Target, a WXG100 family type VII secretion target from Mycobacteroides: MKYRLSKGDLALLGDIRGATETLTSRVEDMQAGWDGATERWQESERGLAVQEWLTQLEDQLREISDLTEEIENAEPEST

Starting design, a 72-residue minibinder: SEEEEVKKLVDNWARRVKARVRRGQKVDDKIIDKFARNLKAFLKYLGIELDENVEELVKEFEEDMKEFIKQQ

The predicted pose of the binder on its target:
Amino acid sequence: MKYRLSKGDLALLGDIRGATETLTSRVEDMQAGWDGATERWQESERGLAVQEWLTQLEDQLREISDLTEEIENAEPEST
Amino acid sequence: SEEEEVKKLVDNWARRVKARVRRGQKVDDKIIDKFARNLKAFLKYLGIELDENVEELVKEFEEDMKEFIKQQ
Repeated sequence: MKYRLSKGDLALLGDIRGATETLTSRVEDMQAGWDGATERWQESERGLAVQEWLTQLEDQLREISDLTEEIENAEPEST
Repeated sequence: SEEEEVKKLVDNWARRVKARVRRGQKVDDKIIDKFARNLKAFLKYLGIELDENVEELVKEFEEDMKEFIKQQ
């Protein structure tokens, strides 16, 4: 058994990155919609809940991107 | 920390202002004032008290963004 990520494994990580970028773009579009809404709606209970959800999604997608990069660059420690 | 969370949100809101400018959308001082009010409302919603430190971070955001749009 060789203990390293194969070319196929790295291609799967590329697929994750691509899907993450697509979802990030979708969240950015929804955020632009929120930014352009009326101030009254933005500050309503519903508007604030949507903003919280968008903020959480953006943070989570950014974390996925960071973890994907970390996995791609990781190696077993040498002794 | 709560201060680090506020700084992250300020950075997020700054990126949104800059994105509007990059998309060719109109951004003036009035729109930046609106963003600052919305940010404060959002901070309150999250349970973050608008003490002197937080108010200063939001004021810094307003000043920085108004300076940014002058250079466009």

The site is mostly helical and acidic, with target Asp35, Glu39, Glu52 and Glu58 lying among a few hydrophobic side chains, such as target Trp34 and Leu48. The binder meets it with helices 1 and 2.

All structures and outcomes here are computed, and none has been checked by experiment. Replacements are always in the binder, and each variant is compared with the reference, the best design up to that point.

## Variant 1

Problem: What does Arg16→Ser + Lys34→Gln + Tyr45→Phe do to the starting design?

Solution: Predicted affinity is much lower, and no reliable complex emerges. In the reference, binder Arg16 on helix 1 forms a salt bridge with target Asp35, while on helix 2 Lys34 hydrogen-bonds to the target Ala37 backbone and Tyr45 to target Glu52. Removing positive charges and a hydroxyl plausibly weakens the match to this acidic surface.

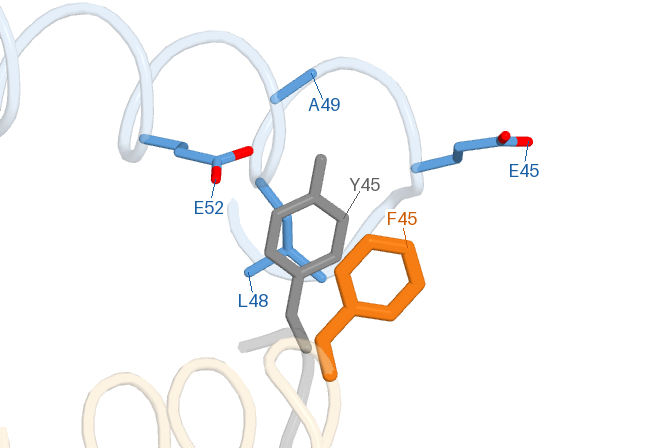
Tyr45→Phe is laid onto the earlier pose near target Leu48, Ala49 and Glu52, with the old side chain gray, the new one orange and target residues blue. These views use one predicted model apiece and draw its polar contacts as dashes; the discussion ignores those that don't recur across predictions.

## Variant 2

Problem: How does Asn12→Arg + Arg16→Ser + Tyr45→Phe fare?

Solution: Computed binding goes down sharply, leaving the binder's placement uncertain. Binder Asn12 on helix 1 normally hydrogen-bonds to target Glu58. Arginine could in principle pair with that acid, but it does not rescue the other two replacements.

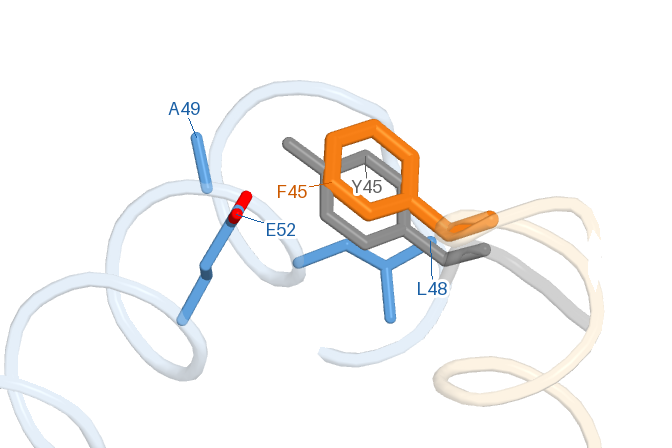
Tyr45→Phe is shown beside target Leu48, Ala49 and Glu52.

## Variant 3

Problem: What follows from Arg16→His + Phe35→Lys, on helices 1 and 2?

Solution: The pair is predicted to be very harmful here. Both original side chains meet target Asp35, the arginine by charge and the phenylalanine by packing. Without a dependable pose, what their successors do is unknown.

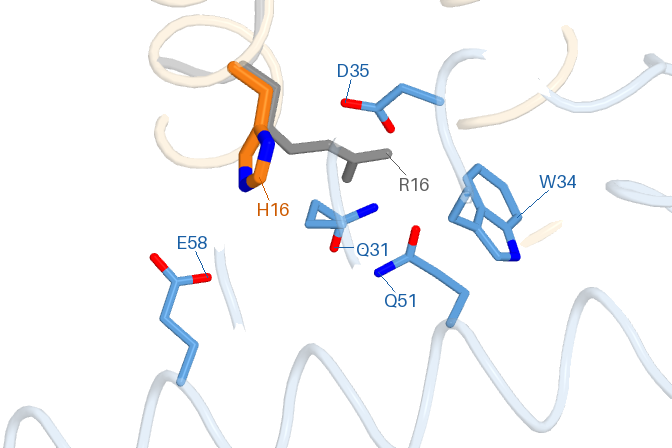
Arg16→His is overlaid on the earlier pose near target Gln31, Asp35 and Gln51.

## Variant 4

Problem: Does Arg37→Ile + Tyr45→Trp on helix 2 help or hurt?

Solution: It is expected to hurt badly, and the docking is unresolved. Isoleucine cannot keep binder Arg37's salt bridge with target Glu39, and tryptophan may be too bulky where tyrosine rests on target Leu48 and Ala49.

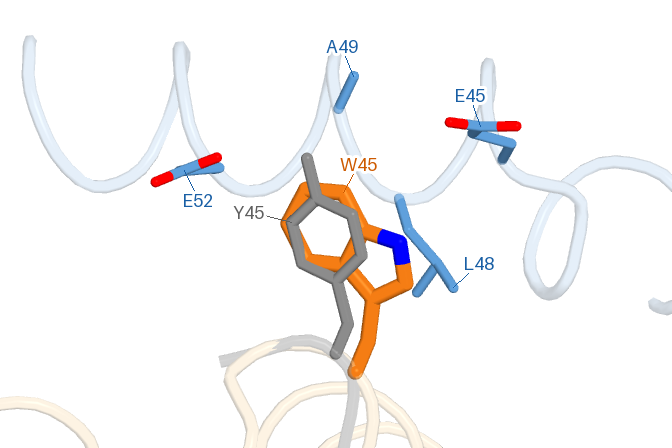
Tyr45→Trp appears with target Leu48, Ala49 and Glu52.

## Variant 5

Problem: What happens with Ala41→Val + Tyr45→Phe, one helical turn apart?

Solution: The modelled interface deteriorates. Binder Val41 reaches target Leu48 as well as Glu43, and Phe45 keeps the ring's packing but loses the hydrogen bond to target Glu52. Elsewhere, binder Arg16 loses its bond to target Gln51, and Phe42 leaves target Leu48, suggesting that the helices sit differently.

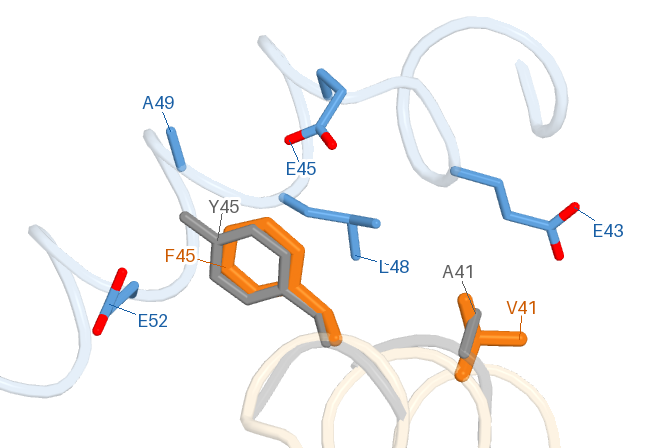
Tyr45→Phe and Ala41→Val are shown with target Glu43, Leu48 and Glu52.

## Variant 6

Problem: What is the effect of Ala14→Ser + Arg20→Tyr on helix 1?

Solution: Predicted affinity is much higher, and both replacements enter the reference. Binder Arg20 only grazes target Asp35 and Gly36, whereas Tyr20 lies against that aspartate. Position 14 has no lasting target contact either way, so the ring is the likelier cause, though it is not tested alone. Binder Asn38 also gains packing with target Trp34, while Arg15 loses its salt bridge to target Glu58.

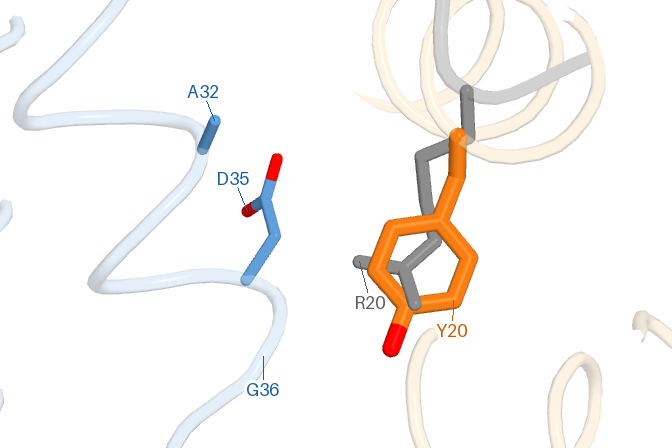
Arg20→Tyr is shown beside target Ala32, Asp35 and Gly36.

## Variant 7

Problem: How does Arg16→His + Phe35→Met + Phe42→Asn compare with the updated reference?

Solution: Computed binding goes far down, with no trustworthy pose. Binder Phe42 on helix 2 spans target Leu48, Gln51 and Glu52, which a small, polar asparagine probably cannot cover. The other replacements alter side chains touching target Asp35 and may share the blame.

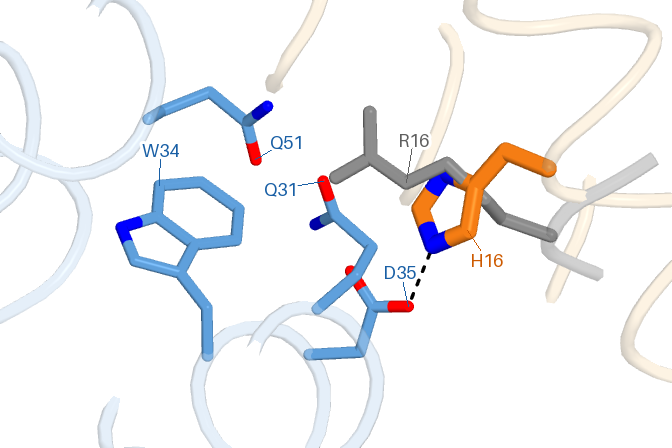
Arg16→His appears with target Gln31, Trp34, Asp35 and Gln51.

## Variant 8

Problem: What does Asn12→Leu + Arg16→Gln do on helix 1?

Solution: It is predicted to be strongly harmful, and the complex is poorly defined. Leucine cannot reproduce binder Asn12's hydrogen bond to target Glu58, and neutral glutamine cannot form a salt bridge with target Asp35.

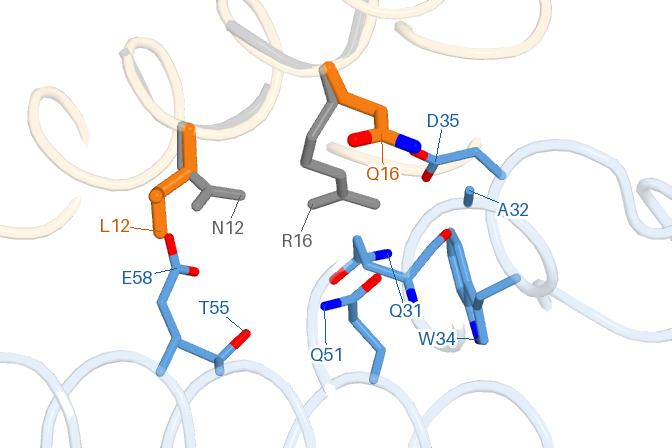
Arg16→Gln and Asn12→Leu are laid onto the earlier pose near target Asp35, Gln51 and Glu58.

## Variant 9

Problem: What comes of Arg23→Lys + Leu46→Lys, on helices 1 and 2?

Solution: The modelled interface deteriorates markedly. Binder Arg23 rests on target Ala32, but Lys23 merely brushes target Glu28 and Asp29. Binder Lys46 trades packing against target Glu52 for a salt bridge, and Arg15 regains its bridge to target Glu58. Water competes for exposed charges, so these pairs may not repay the lost packing.

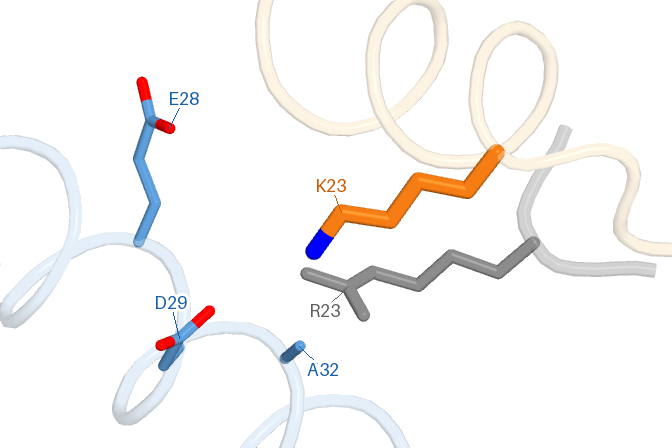
Arg23→Lys is shown with target Glu28, Asp29 and Ala32.

## Variant 10

Problem: Which way does Arg23→Ala + Asn38→Gln move the prediction?

Solution: Predicted affinity is far lower. Binder Ala23 no longer reaches target Ala32. On helix 2, Gln38 keeps the hydrogen bond to target Gln42 but loses packing there and on target Trp34. Binder Lys34 also loses its bond to the target backbone, so the longer glutamine may displace the helix.

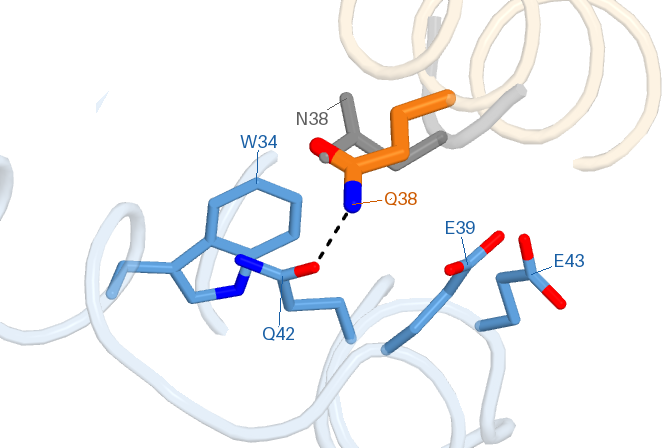
Asn38→Gln appears among target Trp34, Glu39, Gln42 and Glu43.

## Variant 11

Problem: How does the design respond to Arg37→Ala + Ala41→Gln + Tyr45→Val?

Solution: These helix 2 replacements are expected to hurt severely, and no clear binding mode appears. Alanine cannot pair with target Glu39, glutamine may crowd target Glu43, and valine lacks the ring and hydroxyl that engage target Leu48 and Glu52.

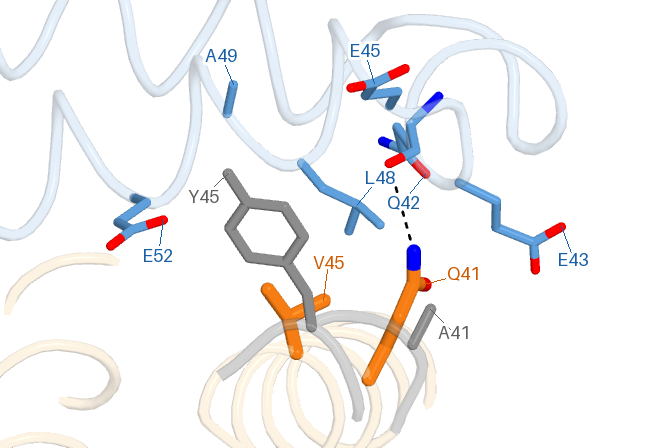
Tyr45→Val and Ala41→Gln are shown near target Glu43, Leu48 and Glu52.

## Variant 12

Problem: What results from Ala41→Pro + Leu46→Ile?

Solution: Computed binding goes down steeply. Binder Ile46 still touches target Glu52, but Pro41 hardly meets target Glu43, and Tyr45 loses its hydrogen bond to target Glu52. Proline lacks the backbone hydrogen that a helix relies on and may distort helix 2.

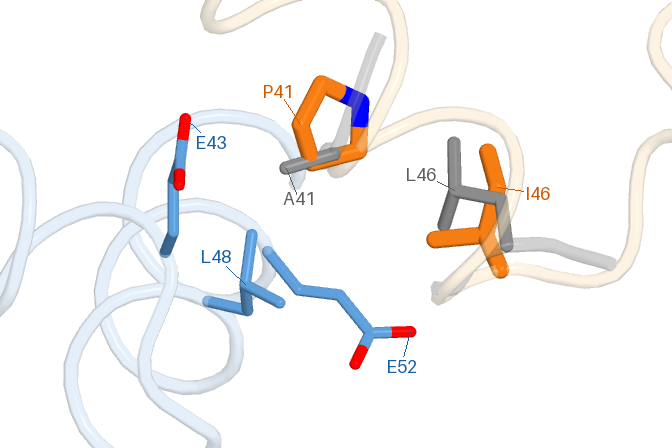
Ala41→Pro and Leu46→Ile appear with target Glu43, Leu48 and Glu52.

## Variant 13

Problem: How does Phe35→Trp + Tyr45→Ile on helix 2 turn out?

Solution: Predicted affinity is much lower, and the binder cannot be placed with confidence. Tryptophan adds bulk beside target Asp35, while isoleucine cannot hydrogen-bond to target Glu52. Either could be responsible.

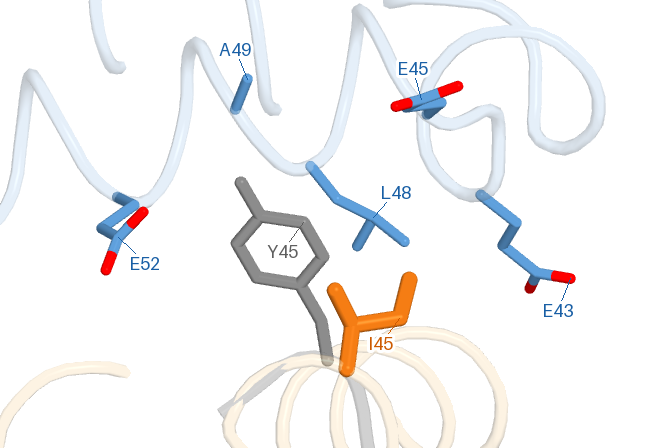
Tyr45→Ile is overlaid on the earlier pose beside target Leu48, Ala49 and Glu52.

## Variant 14

Problem: What does Trp13→Gln + Phe42→Asn bring about?

Solution: The combination is predicted to be highly harmful, with no settled pose. In the reference, these binder rings converge on target Gln51 from helices 1 and 2. Smaller amides probably bury too little of that surface.

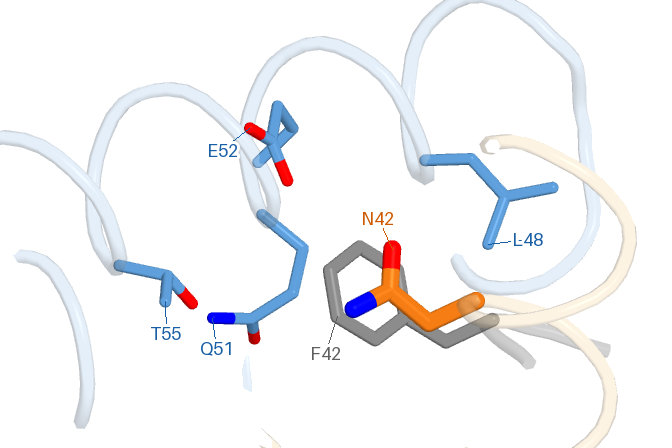
Phe42→Asn is shown with target Leu48, Gln51, Glu52 and Thr55.

## Variant 15

Problem: Is Arg16→Lys + Phe42→Gly a gain or a loss?

Solution: It is expected to hurt greatly, and the arrangement of the chains is uncertain. Lysine keeps the charge but lacks the branched tip that arginine can offer target Asp35 and Gln51. Glycine removes the whole side chain lying over target Leu48.

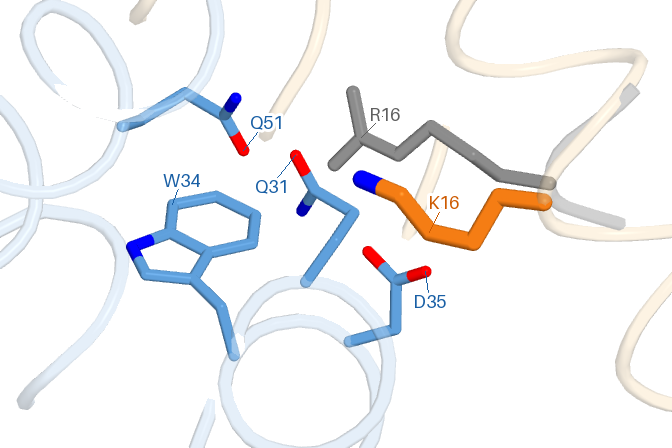
Arg16→Lys is laid onto the earlier pose near target Gln31, Asp35 and Gln51.

## Variant 16

Problem: What follows from Asn38→Gly + Lys59→Glu, on helices 2 and 3?

Solution: Computed binding goes up, so both are carried forward. Binder Gly38 gives up asparagine's contacts with target Trp34 and Gln42 and only skims target Glu43. Binder position 59 has no persistent contact before or after. The contacts do not explain this gain.

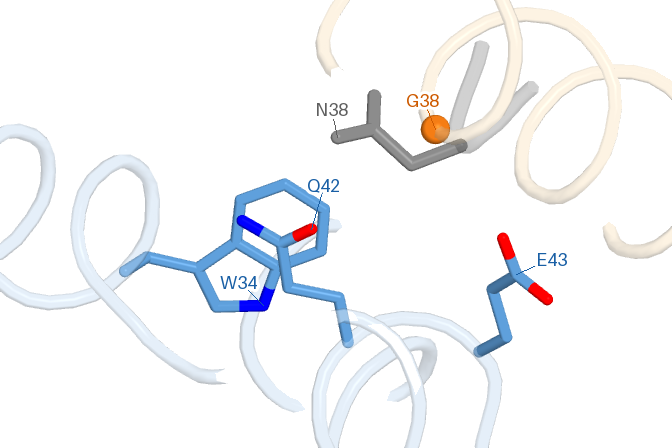
Asn38→Gly appears beside target Trp34, Gln42 and Glu43.

## Variant 17

Problem: How does Arg16→His + Ala19→Val + Phe35→Lys fare?

Solution: The modelled interface improves, and this variant becomes the reference. Binder His16 stays against target Gln31, gives up target Asp35 and Gln51, and hydrogen-bonds to target Glu58, while Asn12 shifts its bond to target Asp59. Binder Lys35 takes over the salt bridge to target Asp35, and Val19 adds helix 1 packing on target Glu28.

Variant 3 has the same histidine and lysine with the opposite outcome. Their value therefore seems to depend on Val19, the replacements adopted since, or both.

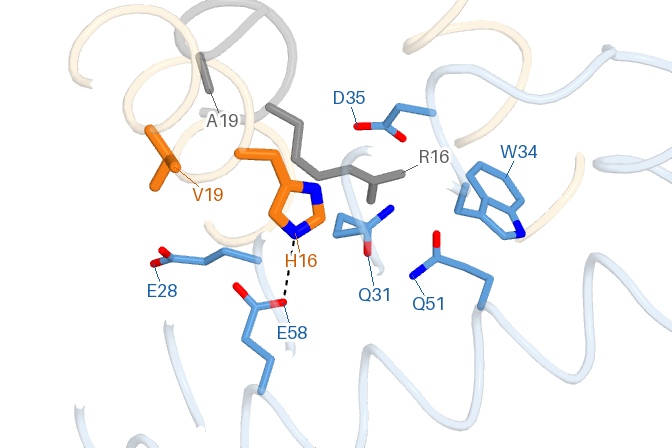
Arg16→His and Ala19→Val are shown with target Glu28, Gln31, Asp35 and Glu58.

## Variant 18

Problem: What happens with His16→Arg + Tyr45→Phe?

Solution: Predicted affinity is far lower, and no convincing complex forms. The replacements remove the histidine bonded to target Glu58 and the hydroxyl bonded to target Glu52. The restored arginine might also compete with binder Lys35 for target Asp35.

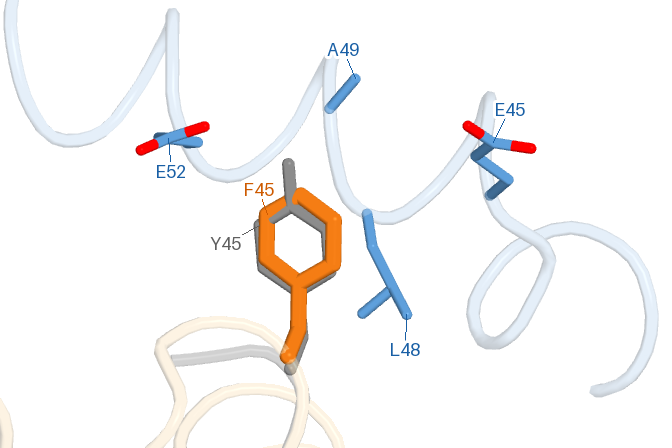
Tyr45→Phe appears near target Leu48, Ala49 and Glu52.

## Variant 19

Problem: What is the effect of Leu9→Val + Arg22→Glu + Tyr45→Lys?

Solution: Computed binding goes down. Binder Lys45 still leans on target Leu48 but, despite its charge, loses tyrosine's hold on target Glu52. On helix 1, positions 9 and 22 lose faint contacts with target Thr55 and Glu28, respectively, and the new glutamate may be repelled. Binder Asn12 also lets go of target Glu58 and Asp59.

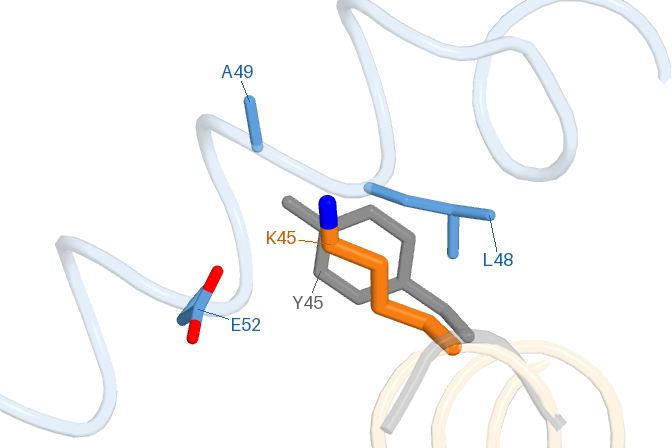
Tyr45→Lys is shown with target Leu48, Ala49 and Glu52.

## What the predictions favor

The best design is variant 17, whose predicted affinity is much higher than that of the start. It carries Ala14→Ser + Arg16→His + Ala19→Val + Arg20→Tyr + Phe35→Lys + Asn38→Gly + Lys59→Glu.

Final sequence: SEEEEVKKLVDNWSRHVKVYVRRGQKVDDKIIDKKARGLKAFLKYLGIELDENVEELVEEFEEDMKEFIKQQ

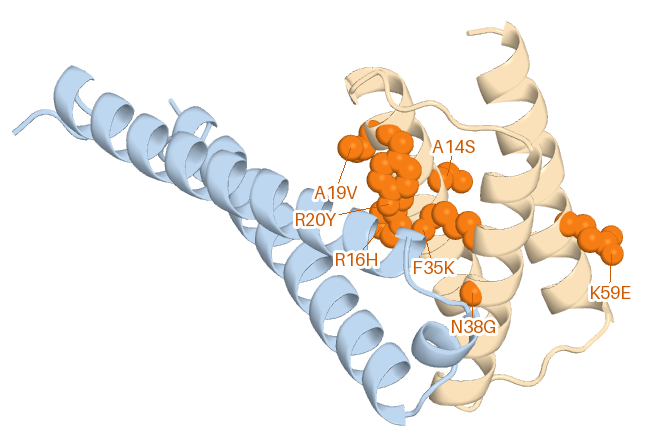
The whole final complex has the target in pale blue and the binder in pale orange, with side chains that differ from the start as orange spheres.

No replacement is tested alone, so the preferences at each position are inferences. The predictions favor aromatic packing: binder Trp13 on target Trp34 and Gln51, Phe42 on the target surface from Leu48 to Thr55, and tyrosines at 20 and 45, which both pack and hydrogen-bond to target Asp35 and Glu52, respectively.

Around these rings, they favor basic side chains facing acids: binder Lys8 at target Asp59, Arg23 at target Glu28 and Asp29, and Lys34 and Arg37 at target Glu39. Target Asp35 has a positive partner in every reference, first binder Arg16 and then Lys35. The latter arrangement comes with hydrogen-bonding side chains at binder positions 12 and 16 and a small hydrophobic one at 19.

The predictions argue against removing the binder's rings at 13 and 42, replacing Tyr45 even with phenylalanine, shortening Arg23, or putting proline or larger side chains at 41. Even on this acidic target, extra salt bridges are not expected to make up reliably for lost packing.